# An antibody Fv against glycine cleavage system H protein

Target, glycine cleavage system H protein from Flavobacteriales: MLIPKNHYYTENHLWLRKIGLYDFCVGITDFAQKEIGEIHLVEYMRQESIIGKENHFGAIHGINKTFSLVAPCEFQIVEMNENVAVKPSHINTDPYNSWFFILSTHISTNEFLTCEEYLQITK

Starting Fv, numbered sequentially along each chain: VH: QVQLQQSGPRLVRPSQTLSLTCAISGDLVLTDNSAWSWIRQSPSRGLEWLGRTVYFFQWTNKYAVSVESRITVNPDTSRNQFTLQLNSVTPEDTALYYCARIKLDEDGPFYFDYWGQGTLVTVSS VL: QSALTQPASVSGSPGQSITISCTGTSSVEFYFNRVHWYQQHPDKAPKVLLYEVSQRPSGVSSRFSGSKSGNTASLTISGLQAEDQADYHCQSYVGFAVAVFGGGTKLTVL

This is the structural model for those sequences.
Amino acid sequence: MLIPKNHYYTENHLWLRKIGLYDFCVGITDFAQKEIGEIHLVEYMRQESIIGKENHFGAIHGINKTFSLVAPCEFQIVEMNENVAVKPSHINTDPYNSWFFILSTHISTNEFLTCEEYLQITK
Amino acid sequence: QVQLQQSGPRLVRPSQTLSLTCAISGDLVLTDNSAWSWIRQSPSRGLEWLGRTVYFFQWTNKYAVSVESRITVNPDTSRNQFTLQLNSVTPEDTALYYCARIKLDEDGPFYFDYWGQGTLVTVSS
Amino acid sequence: QSALTQPASVSGSPGQSITISCTGTSSVEFYFNRVHWYQQHPDKAPKVLLYEVSQRPSGVSSRFSGSKSGNTASLTISGLQAEDQADYHCQSYVGFAVAVFGGGTKLTVL
């Protein structure tokens, strides 16, 4: 499975794609979706909240395990992807196109992992 | 340069569907770096954002709460355009309608940089 | 809910300075400096005047300046000219590309 080079990554298996000055589409990696198994529910905090670094803000429920969503930085959720909410199993088949939400943050991309750095974690 | 050219009827009867088209030149509707919006303007409400469509690996739409039960914004990649459908219109939907682009991939801010010429739509029997 | 509040009208004489305010109902709209100003002349579409509170696009006079304090943004026009007579709109976001506009301010140059 190819890991996109134009994305950023976190130690908690999130990917981020920059889509604006402060804004990123966010999803989970192929590594994470394989461990979770078939996903039937994605839940996270409602829009409008500012979420602090390392706080839990949601969960992904699959047949093998429940995966906790942990904030990689201070951010606000500015949009939720209703397409993923309606059919969560798309995450299993197409993880790098199945973004969950858009976040906004002042945090520099230097705080995130590159594709190469992430690959070292998932060997 | 990017240009947005609007077309559609100027008179719509109550309870019918208002349909407008925005044709794009100088950019592609299927692009990750642009969000395509409809905005209307009336003396009583000023400028009112109605909704937008954007492509992030898939088409995603967002609509203003005031119209979300009646509105659809659709991209048309084959004609390089996007449309507004507003169902069950009333005289309160009489307004000057604009399509507009939000630039997404610049190091600058998100603002509406290109606007259509405007279409005055009257809802009357 | 109305998210951005502007005065309905302001007036000034040529050469004077005027200020138009825009107050948000939530500090989140202004937290990322996502406040933009548009100038609109009669029978024309709005055109961006300032973005990110105070940044001027190419071709916009330095007579136009912007600032922000808390949840209030201000547009200041110095050296007022007849051509400045127009409607002015502030704009921000409540979500990604989910825009909100102020009610607009009609500037009359006396």

All structures and effects on binding described here were predicted by computer, not measured.

## Heavy CDR-H2 and light CDR-L1

The first variant combined heavy F56E and heavy T60V, and predicted binding was reduced. Heavy F56 had rested against target I19, C25, W99 and I102, with a backbone hydrogen bond to W99, a residue that heavy T60 also touched. The variant could not be placed reliably on the target. A charged glutamate probably suited this hydrophobic patch poorly, although either replacement could have been responsible. The starting design remained the running best.

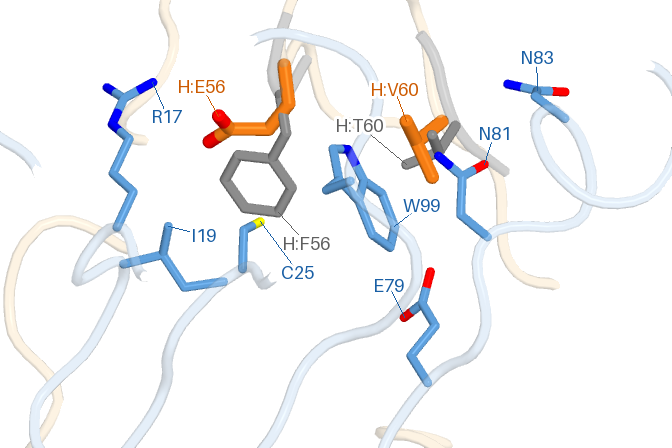
Heavy F56E and T60V, overlaid on the earlier pose near target I19, C25 and W99, with old side chains gray, new ones orange and target residues blue. In every panel, a dashed line is a polar contact in that particular model; some don't hold up in repeat predictions, and the text doesn't count them.

Light F32N was computed to be unfavorable and was dropped. The phenylalanine had made no consistent contact with the target, and the asparagine variant had no dependable pose, so the contacts did not explain the loss.

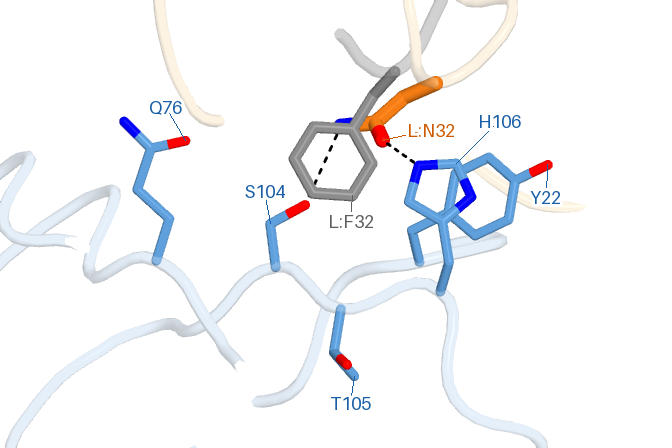
Light F32N near target Y22, S104, T105 and H106.

With heavy F56L, predicted affinity increased greatly, and this variant became the running best. Leucine kept the packing and backbone hydrogen bond with target W99 but gave up target I19, C25 and I102. Elsewhere, heavy K62 met target E79 and light F30 met target Y22, while light R34 lost its salt bridge to target D23. A smaller, still hydrophobic side chain may have let the loop settle more comfortably.

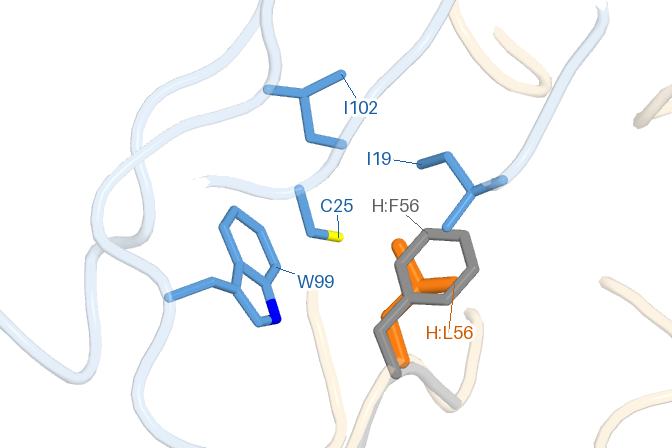
Heavy F56L beside target I19, C25, W99 and I102.

## Heavy CDR-H3 and the surrounding loops

Heavy G108K improved the modelled interface and was carried forward. Glycine had grazed target I19 and G20, and lysine only brushed target L21. The pose shifted, however: heavy E106 gained packing and a backbone hydrogen bond with target K18, while heavy D107 lost its backbone bond to target L21. The benefit probably came from this rearrangement, since the new charge formed no salt bridge with the target.

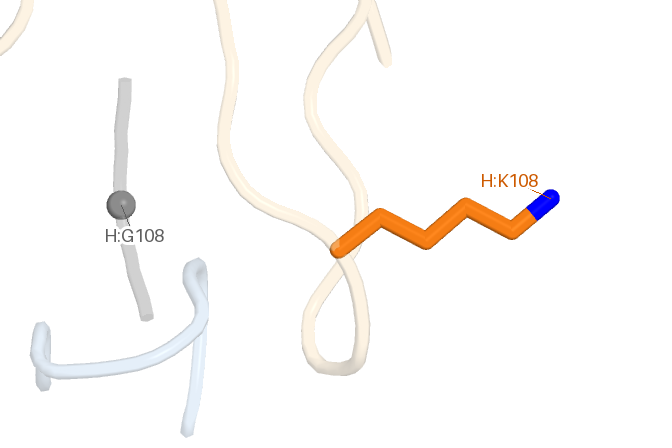
Heavy G108K, with the old binder overlaid on the new pose and no target residue close enough to draw.

Next came heavy S57 in place of phenylalanine (F57S), together with light G95L. Predicted binding improved, and both entered the running best. Heavy F57 had lain against target R17, C25, N97 and W99; serine stayed against N97 and hydrogen-bonded to R17. Light L95 packed against target Q47 and V78, where glycine had scarcely reached V78, and neighboring light F96 gained a backbone bond to that valine. Both the polar contact and the added hydrophobic packing were plausible contributors, but their effects could not be separated.

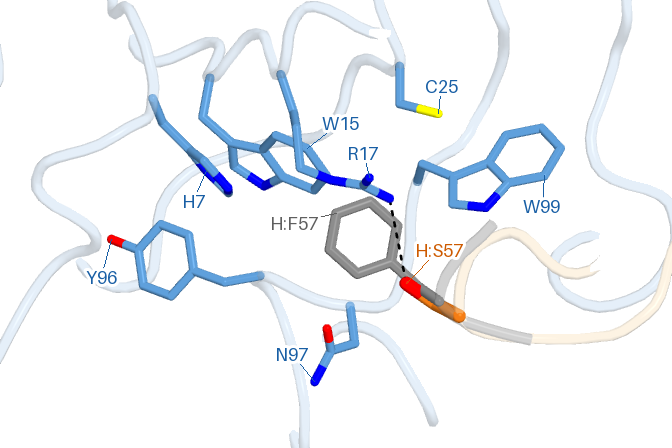
Heavy F57S among target R17, C25, N97 and W99.

When heavy K108F was paired with light F32H, the modelled interface deteriorated, and neither was kept. Heavy F108 formed a backbone bond with target L21, which lysine had only skimmed. Light H32 preserved the packing that phenylalanine had by then acquired with target Y22, S104, T105 and H106, and added hydrogen bonds to Y22 and S104. However, heavy S57 lost its bond to target R17, and heavy P109 left target L21. These mixed changes offered no clear cause.

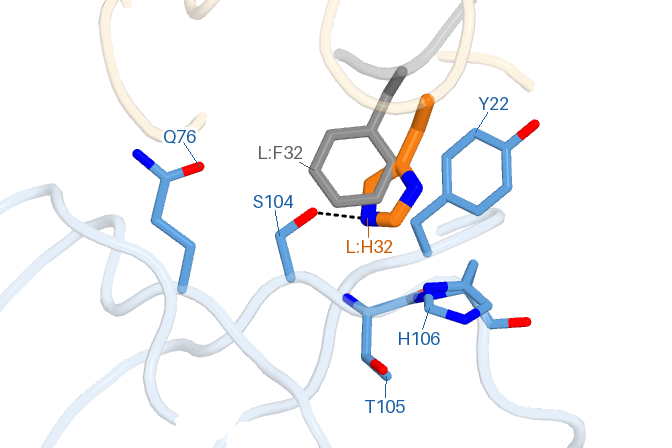
Light F32H beside target Y22, S104, T105 and H106.

Light Y31F left predicted binding essentially unchanged, so tyrosine stayed. It had packed against target I50 and H106 and hydrogen-bonded to target E74. Lacking the hydroxyl, the ring lay against target V78 instead. Light F30 picked up target I50 and Q76, while light F32 lost target Y22, S104 and T105, suggesting an even trade between loop arrangements.

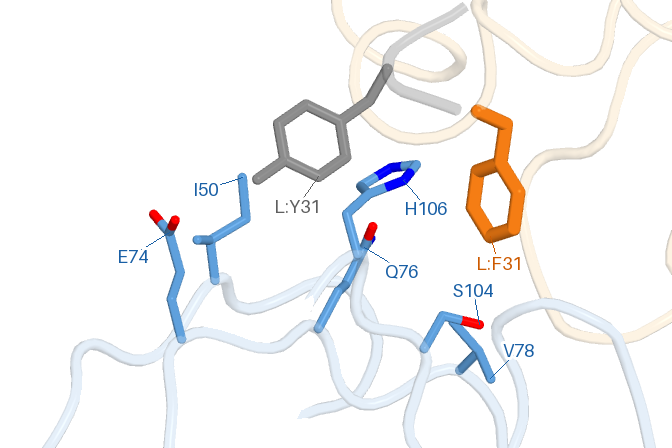
Light Y31F with target I50, E74, V78 and H106.

Heavy D105E was computed to be about neutral and was not adopted. Aspartate had made only glancing contact with target I19, G20 and L21, whereas glutamate bonded to I19 backbone to backbone. Loss of the bond between heavy S57 and target R17 may have offset that gain.

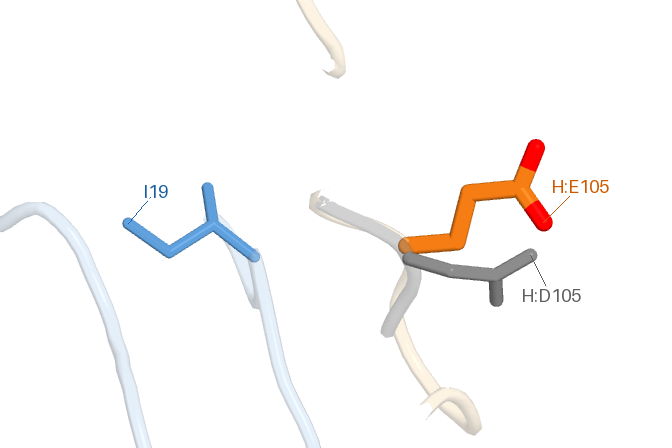
Heavy D105E next to target I19.

## Around target W99 and the K18 to D23 segment

Heavy L56W sharply decreased predicted affinity, and leucine was retained. In the running best, leucine touched target I19, C25 and W99. Tryptophan kept these contacts and the backbone bond to W99, and also reached target I102, but heavy T60 lost its hydrogen bond to target E79. As leucine had also outperformed phenylalanine, bulky rings here probably disturbed the surrounding fit.

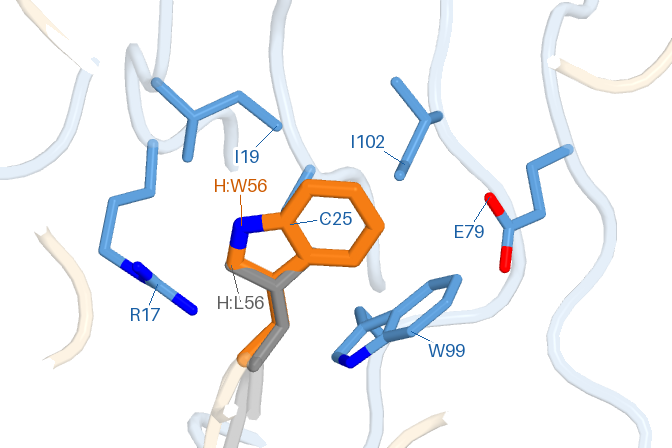
Heavy L56W among target I19, C25, E79, W99 and I102.

The combination of heavy E106Y and light R34Y was computed to be strongly unfavorable and was discarded. Heavy Y106 still leaned on target K18 but lacked the backbone bond to it. Light Y34 stayed against target Y22 and gained packing and a hydrogen bond with target L21, yet surrendered arginine's salt bridge to target D23. Losing these polar links may have mattered, though neither replacement was tested alone, and the same bridge had lapsed in the favorable heavy F56L variant.

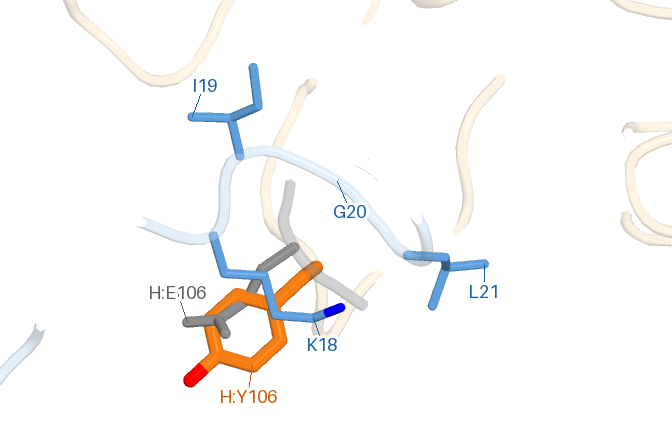
Heavy E106Y alongside target K18, I19, G20 and L21.

After heavy S57N, predicted affinity held about steady, and serine stayed. Asparagine kept the bond to target R17 and the packing with target N97, adding a bond to N97 and contact with target W99. Either small polar residue seemed adequate.

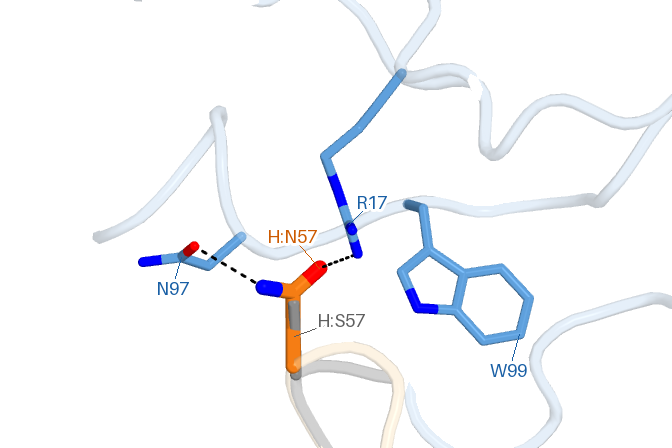
Heavy S57N near target R17, N97 and W99.

Heavy D105G with light A97L improved predicted binding, giving a new running best. Where aspartate had hardly touched the target, glycine formed backbone bonds with target I19 and G20. Nearby, heavy E106 bonded to target Y8 and heavy K108 to the backbone of target L21, while heavy D32 gained a salt bridge to target R17. Glycine's flexibility may have let the backbones approach. Light position 97 made no stable contact before or after, but an indirect contribution remained possible.

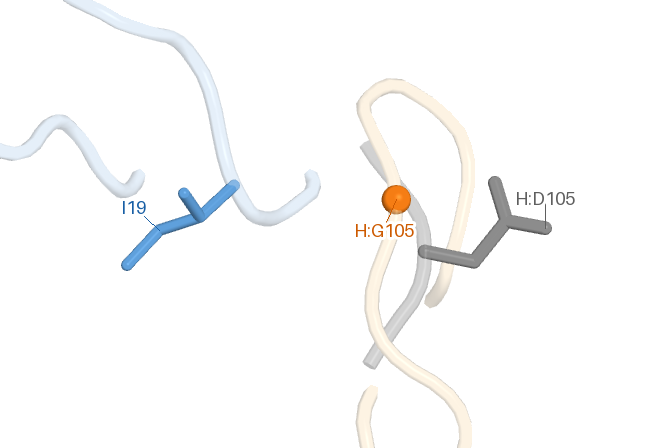
Heavy D105G next to target I19.

## Light CDR-L1 and heavy CDR-H2

Heavy S57G plus light Y31F left the modelled interface about as favorable as before, and the running best stood. Glycine gave up serine's hydrogen bond and packing with target N97. Light F31 again exchanged target I50 and H106 for V78. New contacts, including a backbone bond from heavy L56 to target R17, may have compensated.

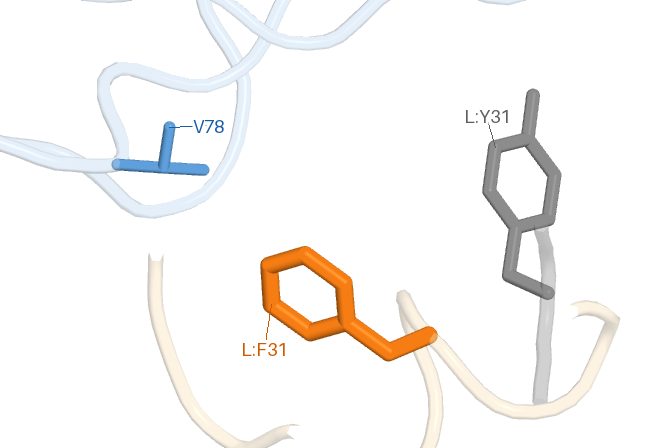
Light Y31F near target V78, with the old binder overlaid on the new pose.

With light Y31L, predicted binding was much the same, and the replacement was not kept. Leucine lost tyrosine's contacts with target I50 and H106 and merely grazed target Q76, suggesting that those contacts were dispensable.

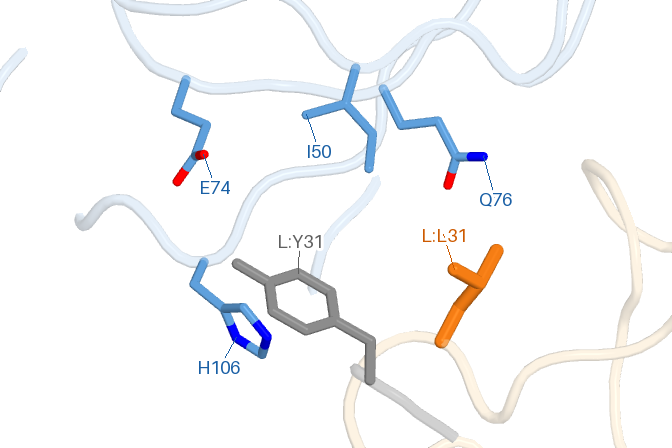
Light Y31L with target I50, E74, Q76 and H106.

## The whole interface

The best design overall carried heavy F56L, F57S, D105G and G108K with light G95L and A97L. Its predicted binding was greatly improved over the start, and its interface was modelled with confidence.

Final sequence: VH: QVQLQQSGPRLVRPSQTLSLTCAISGDLVLTDNSAWSWIRQSPSRGLEWLGRTVYLSQWTNKYAVSVESRITVNPDTSRNQFTLQLNSVTPEDTALYYCARIKLGEDKPFYFDYWGQGTLVTVSS VL: QSALTQPASVSGSPGQSITISCTGTSSVEFYFNRVHWYQQHPDKAPKVLLYEVSQRPSGVSSRFSGSKSGNTASLTISGLQAEDQADYHCQSYVLFLVAVFGGGTKLTVL

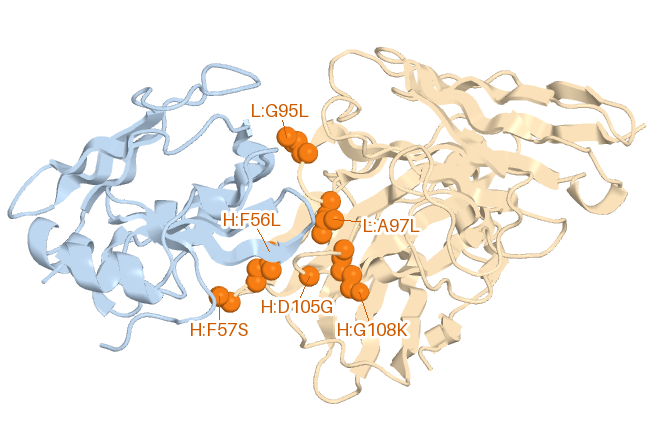
The final complex, with the target pale blue, the binder pale orange and side chains that differ from the start as orange spheres.

The predictions most clearly favored a medium-sized hydrophobic residue, leucine, at heavy 56, against target I19, C25 and W99. They also favored a CDR-H3 that bonded through its backbone along target K18 to L21, with heavy G105, E106 and K108. Small residues suited heavy 57, and hydrophobic light L95 and F96 covered target V78, although heavy S57, heavy G105 and light L95 each arrived in paired replacements. Light F32 lay against target Y22 and S104 to H106, and salt bridges joined heavy D32 to target R17, heavy R52 to target E79 and light R34 to target D23. Light 31 tolerated tyrosine, phenylalanine or leucine.

The predictions disfavored bulky aromatics at heavy 56 and asparagine at light 32, as well as the pairs heavy F56E with heavy T60V, heavy K108F with light F32H, and heavy E106Y with light R34Y. Touching more of the target did not by itself improve predicted binding.